# Fitting a nanobody to a Lysobacter recombinase family protein

A helix that displays valines and threonines beside acidic residues poses a mixed chemical problem. A binder must cover the small nonpolar groups while leaving each carboxylate either in water or supplied with hydrogen bond donors. The target, a recombinase family protein from Lysobacter, presents such a site, and the binder is a nanobody.

The target sequence, possibly a single domain of the protein: MTTPLRIAVYCQTSVASPDHITVQRVTLVETLNQCCDVTPILSIYIDDGYCAHSQNRPGLQRLLQAAEARQIDCIAVLGRQHLSAKACDYEELMRVLEQKYRVSIMECEQAPVRIVRGAA

The starting nanobody: QVQLQESGGGLVQPGGSLRLSCAASGSIPRNYFMGWYRQAPGKQRELVAAIFILGSTYYADSVKGRFTISRDNAKNTVYLQMNSLKPEDTAVYYCTAESIYGDDDYWGQGTQVTVSS

Structure prediction before any mutation:
Amino acid sequence: MTTPLRIAVYCQTSVASPDHITVQRVTLVETLNQCCDVTPILSIYIDDGYCAHSQNRPGLQRLLQAAEARQIDCIAVLGRQHLSAKACDYEELMRVLEQKYRVSIMECEQAPVRIVRGAA
Amino acid sequence: QVQLQESGGGLVQPGGSLRLSCAASGSIPRNYFMGWYRQAPGKQRELVAAIFILGSTYYADSVKGRFTISRDNAKNTVYLQMNSLKPEDTAVYYCTAESIYGDDDYWGQGTQVTVSS
């Protein structure tokens, strides 16, 4: 019996927009339900009106606490820009999440799909 | 470019029904969703219903259970079935096609829906 993935869905806007948060959430949920063999367990984390480089992102803080507590397997975002403004900060976050908490990041763009390579 | 044309608005009594149609000219890009916004006089525009490319739907709490959005791909048309209409549903309804990234959109000219005795 296959255990459902526990996926933290992260929605973020730099300028407050509840409608755009809704768009991100529905798009991510739609994509995740289509790509998983077993319906995943989704938890929603929201930062509406917080810049992606801000230290004060309460939704992300709660998400990282859940990762530290071993409560999630994956973080899903529409694109990496929602987690970090700079590529180097994103790659560091990915490394910490994977090595320390065994959490991977899924970038769930519908189209066009961009392949993002990690730093060597 | 995509052009959107709404139809089906009008005057209806409380409890009545209307079906709005939105015909799109041209192809909607893959990363776009279609939806309906409404704006009553003196109020902010609100997203009422949306249908996403993979078929998922969204409804505002105020219309959930009464409104249904659907798509006919053969006619390149999106519909909003509005049942159990209330006076507070009175607004101009706009059909939209929007990028999921929020960086581009297309808007129709709007159609008036009036719910009154």

Nothing here is measured in a laboratory: structures and outcomes alike are computed predictions. Numbering runs sequentially along each chain and follows no antibody scheme.

In the starting model, the nanobody uses all three binding loops. Phe33 of CDR1 and Ile100 of CDR3 rest on target Val23, while Tyr101 of CDR3 meets target Leu78 and Glu109. In CDR2, Phe52 covers target Val23 and Val26, Tyr58 lies against target Thr22, and residues 54 to 56 hydrogen bond to target Glu30. Each trial alters the best nanobody so far, called the incumbent, and is judged against it.

## Trial 1: Asn31 to Tyr, Phe33 to Ile

Tyrosine in place of Asn31, with isoleucine in place of Phe33, is predicted to bind more weakly than the incumbent. In the incumbent's CDR1, Asn31 grazes target Ala111 and Phe33 lies on target Val23. The variant cannot be placed confidently on the target, so its contacts are unknown and either change could be responsible.

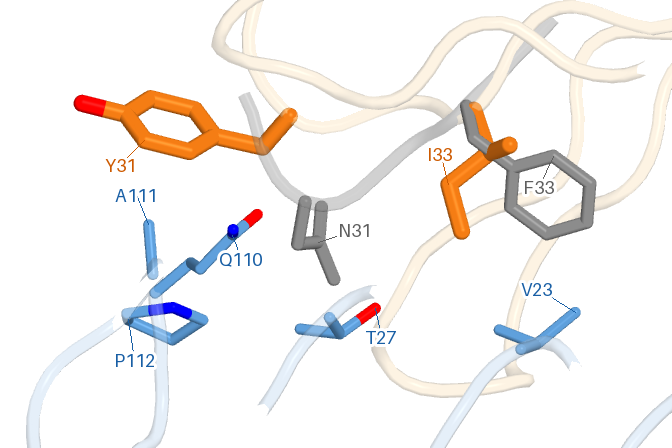
Tyrosine in place of Asn31 and isoleucine in place of Phe33 are overlaid on the earlier pose, with old side chains gray, new ones orange, and target residues including Val23 and Ala111 blue. Here and below, any dashes link polar atoms that lie close in one sampled model; the discussion ignores those that don't recur across predictions.

## Trial 2: Gly55 to Pro, Tyr101 to Met

This variant carries proline in place of Gly55 and methionine in place of Tyr101, and the computed verdict is destabilizing for binding. No reliable pose results. Proline lacks the amide hydrogen that Gly55 can offer target Glu30, and methionine removes the ring lying against target Leu78 and Glu109. Either loss may matter.

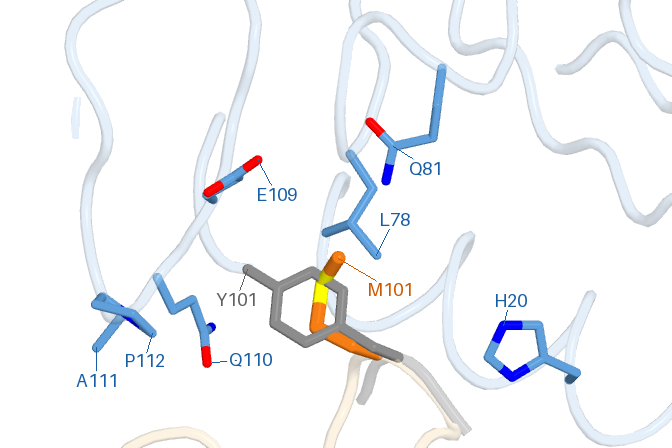
Methionine in place of Tyr101 is overlaid on the earlier pose near target Leu78 and Glu109.

## Trial 3: Leu54 to Phe, Ser56 to Gln

Here phenylalanine in place of Leu54 and glutamine in place of Ser56 lower predicted binding. Leu54 lies against target Glu30 and Gln34, while Ser56 bonds to that glutamate through both backbone and hydroxyl. Glutamine may be too long to copy serine's geometry, although the new contacts are unresolved.

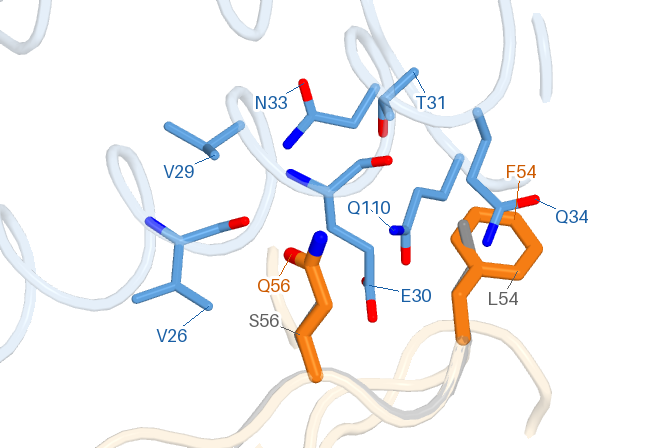
Phenylalanine in place of Leu54 and glutamine in place of Ser56 are overlaid on the earlier pose beside target Glu30 and Gln34.

## Trial 4: Asn31 to His, Phe33 to Trp

Against the incumbent, histidine in place of Asn31 with tryptophan in place of Phe33 gives weaker modelled binding. Both changes enlarge CDR1 side chains, one near target Ala111 and the other over target Val23. Crowding is plausible, but the pose is too uncertain to confirm it.

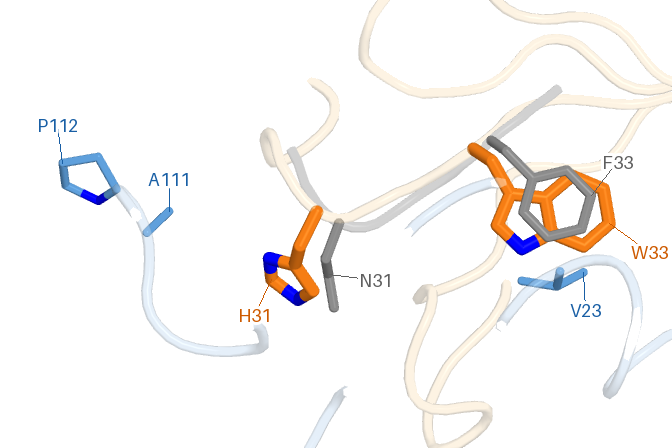
Histidine in place of Asn31 and tryptophan in place of Phe33 appear with target Val23, Ala111 and Pro112.

## Trial 5: Leu54 to Gln, Ile100 to Lys

The changes are glutamine in place of Leu54 and lysine in place of Ile100, together predicted to destabilize binding. The old aliphatic side chains meet the target at Glu30 and Gln34, and at Val23, respectively. No dependable placement emerges, perhaps because an amide and a charged amine cost more to withdraw from water.

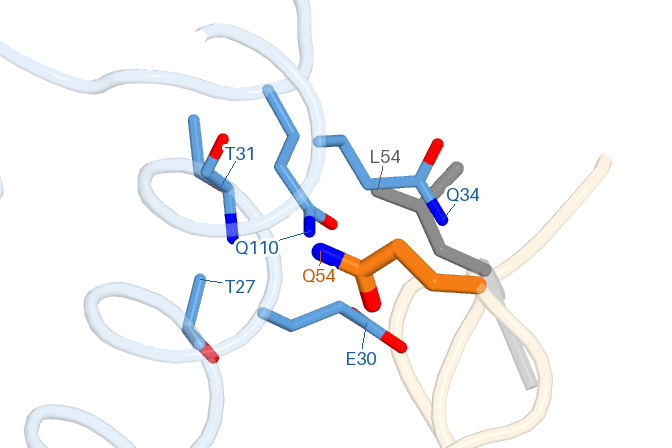
Glutamine in place of Leu54 is overlaid on the earlier pose near target Glu30, Thr31 and Gln34.

## Trial 6: Phe33 to Tyr, Gly102 to Tyr

Here tyrosine in place of both Phe33 and Gly102 reduces computed binding. One change adds a hydroxyl to the ring on target Val23, and the other puts a ring where CDR3 only brushes target His20. The variant's pose is unsettled, so excess bulk and lost glycine flexibility both remain possible causes.

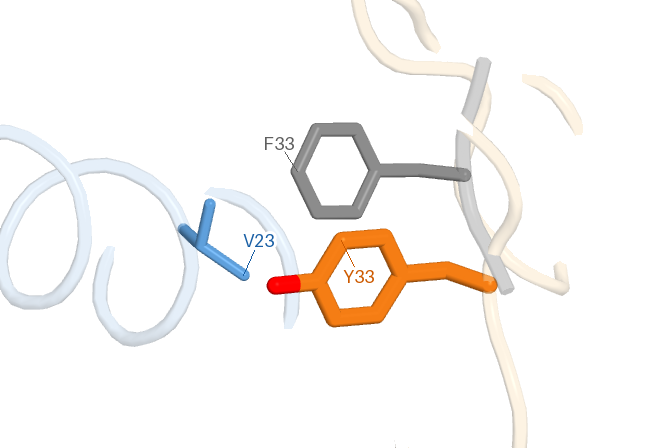
Tyrosine in place of Phe33 appears beside target Val23.

## Trial 7: Phe52 to Tyr, Ile100 to Val

Tyrosine in place of Phe52, with valine in place of Ile100, is modelled as weaker than the incumbent. Both original residues touch target Val23, and Phe52 also covers target Val26. The new contacts cannot be assigned, but a hydroxyl may be unwelcome on this nonpolar patch. The starting design remains the incumbent.

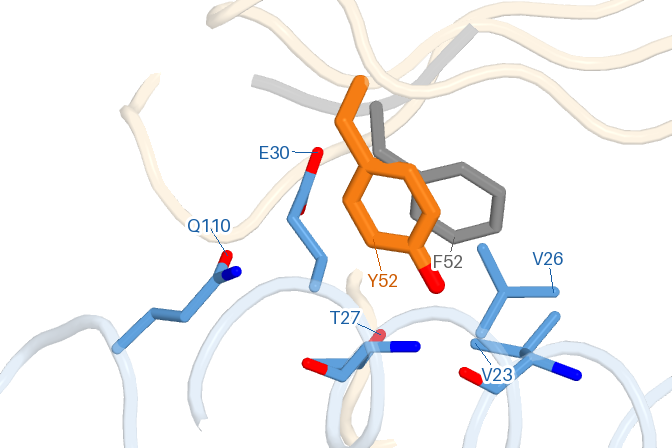
Tyrosine in place of Phe52 is overlaid on the earlier pose against target Val23 and Val26.

## Trial 8: Phe33 to Val, Ile53 to Leu

This variant has valine in place of Phe33 and leucine in place of Ile53, and the computed verdict is strongly stabilizing for binding. Both changes pass into the new incumbent.

Val33 only skims target Val23 and Thr27, giving up the ring's packing. In CDR2, where Ile53 hardly reaches target Glu30, Leu53 bonds to it through the backbone, while Gly55 loses its own bond. Framework residues Tyr37 and Leu47 now settle against target Asp19. These scattered effects suggest that the nanobody seats itself differently, though neither change can take sole credit.

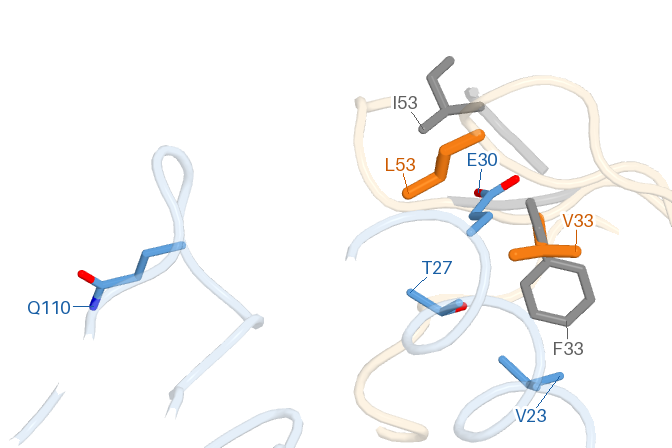
Valine in place of Phe33 and leucine in place of Ile53 appear with target Val23, Thr27 and Glu30.

## Trial 9: Phe52 to Tyr, Ile100 to Arg

Here tyrosine in place of Phe52 and arginine in place of Ile100 sharply lower predicted binding. In the new incumbent, Phe52 covers target Val23, Val26 and Thr27, and Ile100 meets target Val23, Thr27 and Leu78. The variant lacks a trustworthy pose, possibly because this largely nonpolar surface compensates poorly for burying a hydroxyl or a charge.

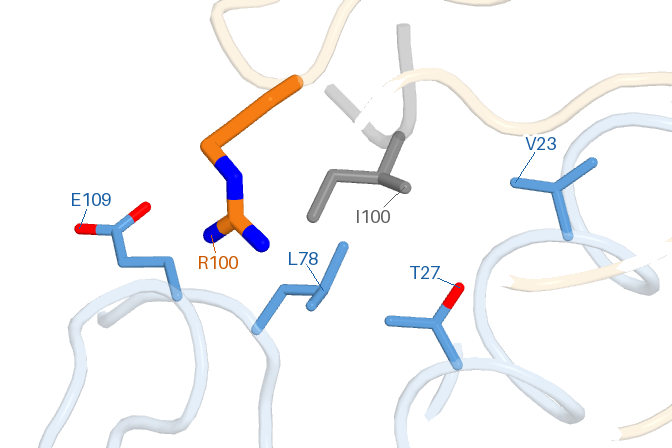
Arginine in place of Ile100 is overlaid on the earlier pose among target Val23, Thr27 and Leu78.

## Trial 10: Phe52 to Asn, Tyr101 to Phe

Compared with the incumbent, asparagine in place of Phe52 with phenylalanine in place of Tyr101 is predicted to be far weaker. Asparagine offers the target valines little nonpolar surface, and phenylalanine lacks the hydroxyl with which Tyr101 now bonds to the backbone of target Glu109. Without a credible pose, both explanations remain inferences.

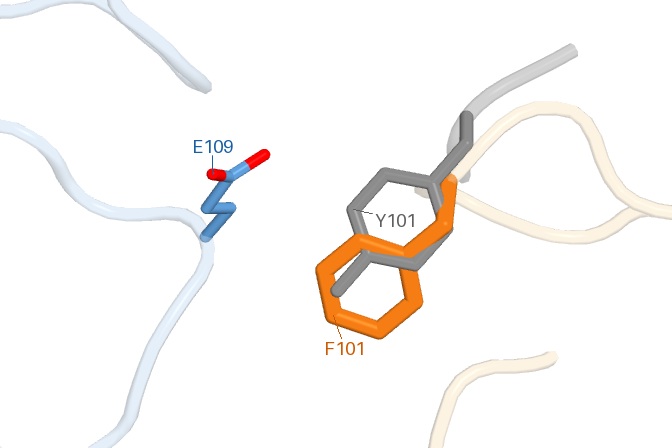
Phenylalanine in place of Tyr101 is overlaid on the earlier pose beside target Glu109.

## Trial 11: Ser56 to Thr, Ile100 to Tyr

The changes are threonine in place of Ser56 and tyrosine in place of Ile100, and the modelled effect on binding is severely destabilizing. Threonine keeps a hydroxyl, but its added methyl may disturb the close approach to target Glu30. Tyrosine may also overfill the space beside target Val23 and Thr27. The uncertain pose cannot distinguish these possibilities.

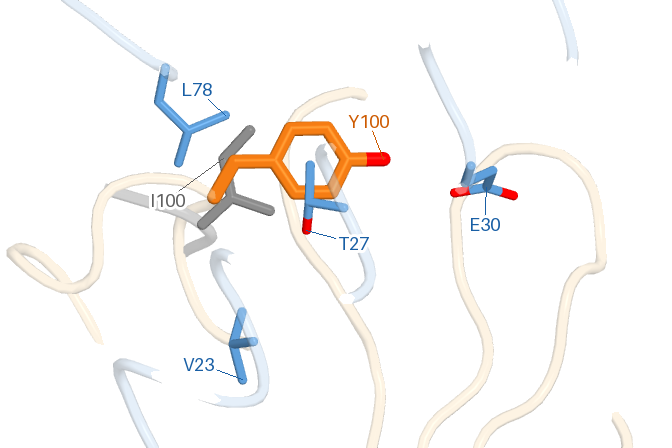
Tyrosine in place of Ile100 appears with target Val23, Thr27 and Leu78.

## Trial 12: Leu54 to Tyr, Ile100 to Pro

Here tyrosine in place of Leu54 and proline in place of Ile100 raise predicted binding, and this variant becomes the incumbent.

Tyr54 preserves the backbone bond to target Glu30 and the packing against target Glu30 and Gln34, while extending to target Thr31. Pro100 keeps target Thr27 but no longer rests on target Val23 or Leu78. In the framework, Leu47 gains a backbone hydrogen bond to target Asp19. The broad ring may cover the helix better, and proline may stiffen CDR3 in a useful shape, but their contributions cannot be separated.

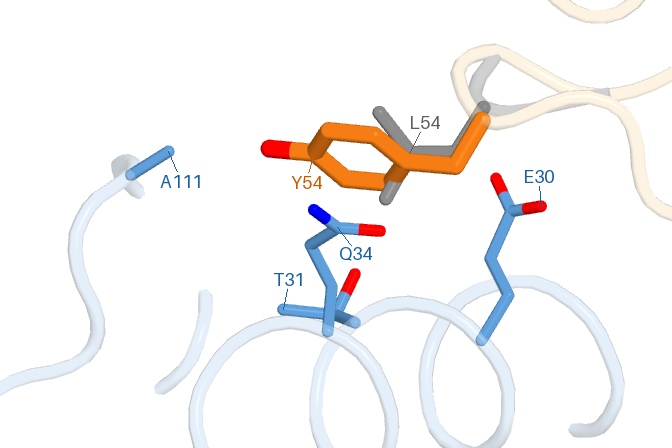
Tyrosine in place of Leu54 appears beside target Glu30, Thr31 and Gln34.

## Trial 13: Phe52 to Tyr, Glu98 to Asp

Tyrosine in place of Phe52, with aspartate in place of Glu98, gives much weaker computed binding than the incumbent. Phe52 now lies against target Val23, Val26 and Glu30, whereas Glu98 of CDR3 merely grazes target His20 and Val23. The new contacts are unreliable. Suspicion again falls on the added hydroxyl, although it always arrives with a second change.

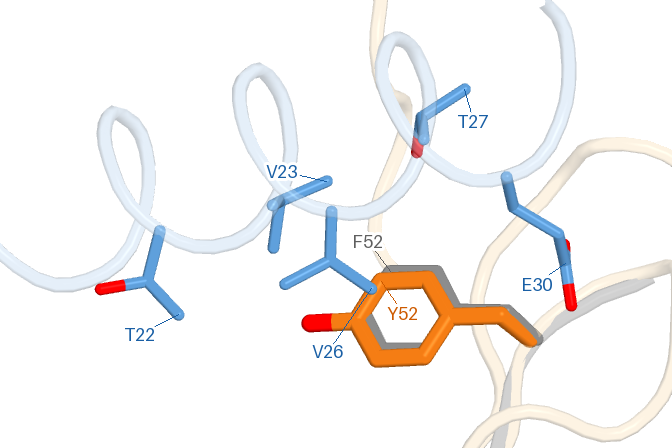
Tyrosine in place of Phe52 appears among target Val23, Val26 and Glu30.

## Trial 14: Gly55 to Arg, Tyr58 to Phe

This variant carries arginine in place of Gly55 and phenylalanine in place of Tyr58, and the predicted verdict is roughly neutral for binding. Like the glycine, Arg55 only brushes target Glu30, so its charge gains no evident salt bridge. Phe58 still lies on target Thr22, suggesting that the ring suffices for that contact. Neither change is kept.

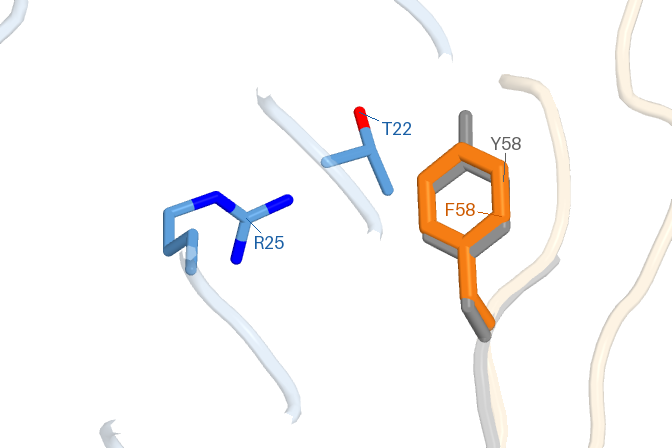
Phenylalanine in place of Tyr58 appears with target Thr22 and Arg25.

## Trial 15: Phe52 to Asn, Leu53 to Lys

Here asparagine in place of Phe52 and lysine in place of Leu53 greatly lower modelled binding. No convincing pose is found. Removing the ring probably sacrifices cover for the target valines. Because Leu53 bonds to target Glu30 through its backbone, a positive side chain there need not reach the carboxylate.

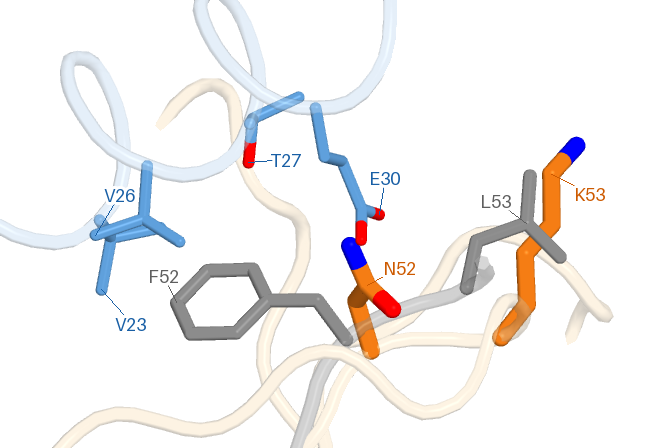
Asparagine in place of Phe52 and lysine in place of Leu53 are overlaid on the earlier pose near target Val23, Val26 and Glu30.

## Trial 16: Tyr54 to Asp, Glu98 to Arg

Against the incumbent, aspartate in place of Tyr54 with arginine in place of Glu98 is expected to bind far more weakly. Aspartate removes the ring spanning target Glu30, Thr31 and Gln34 and may repel the glutamate. Arginine reverses a charge near target His20. With the pose in doubt, either could contribute.

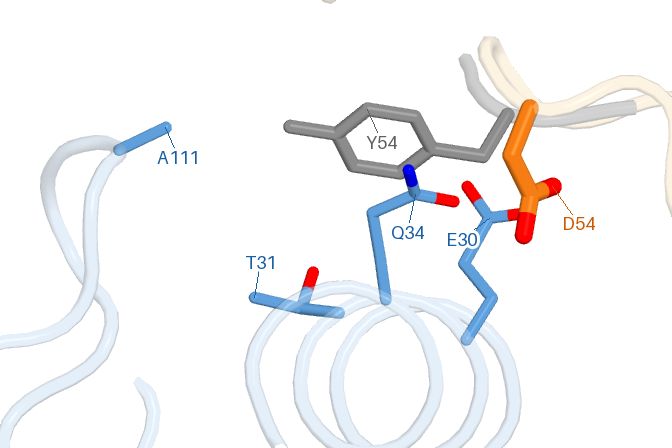
Aspartate in place of Tyr54 is overlaid on the earlier pose beside target Glu30, Thr31 and Gln34.

## Trial 17: Val33 to Phe, Pro100 to Tyr

The changes are phenylalanine in place of Val33 and tyrosine in place of Pro100, and the computed verdict is heavily destabilizing for binding. Val33 sits lightly by target Val23 and Thr27, and Pro100 rests on that same threonine. The variant has no secure placement, but large rings here could plausibly prevent the seating that compact residues allow.

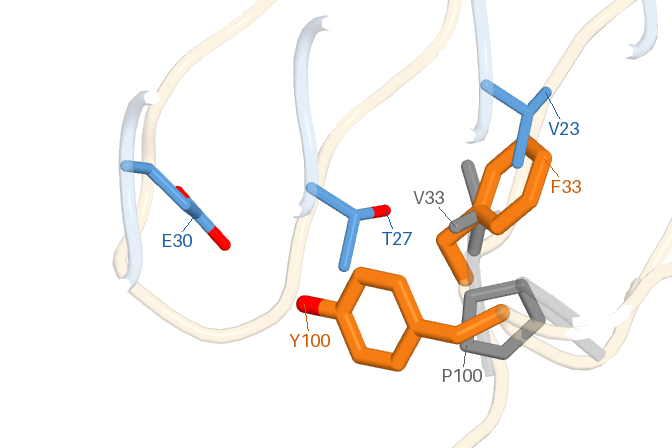
Phenylalanine in place of Val33 and tyrosine in place of Pro100 are overlaid on the earlier pose near target Val23 and Thr27.

## What the target asks of a binder

The best design is the incumbent from trial 12, with valine in place of Phe33, leucine in place of Ile53, tyrosine in place of Leu54 and proline in place of Ile100. Its predicted binding is far better than that of the start, and its modelled interface is moderately confident.

Its sequence: QVQLQESGGGLVQPGGSLRLSCAASGSIPRNYVMGWYRQAPGKQRELVAAIFLYGSTYYADSVKGRFTISRDNAKNTVYLQMNSLKPEDTAVYYCTAESPYGDDDYWGQGTQVTVSS

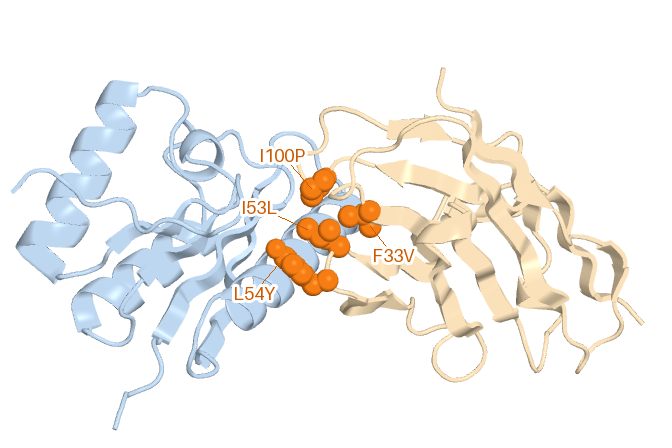
The whole final complex shows the target in pale blue and the nanobody in pale orange, with side chains that differ from the start as orange spheres.

The predictions favor a CDR2 that combines nonpolar cover with well-placed hydrogen bond donors. Phe52 covers target Val23 and Val26, while the backbones of Leu53, Tyr54 and Ser56, together with the small serine's hydroxyl, engage target Glu30. Tyr54 spreads toward target Thr31 and Gln34, and either tyrosine or phenylalanine at position 58 appears to suit target Thr22.

Elsewhere they favor compact residues, valine at 33 and proline at 100, near target Thr27. Tyr101 supplies a ring for target Leu78 and Glu109 and a hydroxyl for the latter's backbone, while framework Tyr37 and Leu47 meet target Asp19.

The predictions argue against polar replacements for the nanobody's Phe52, larger side chains at 56, an acid at 54, aromatic rings at 33, aromatic or positively charged residues at 100, and the loss of Tyr101. Since every trial pairs two changes, each of these preferences is an inference from combinations.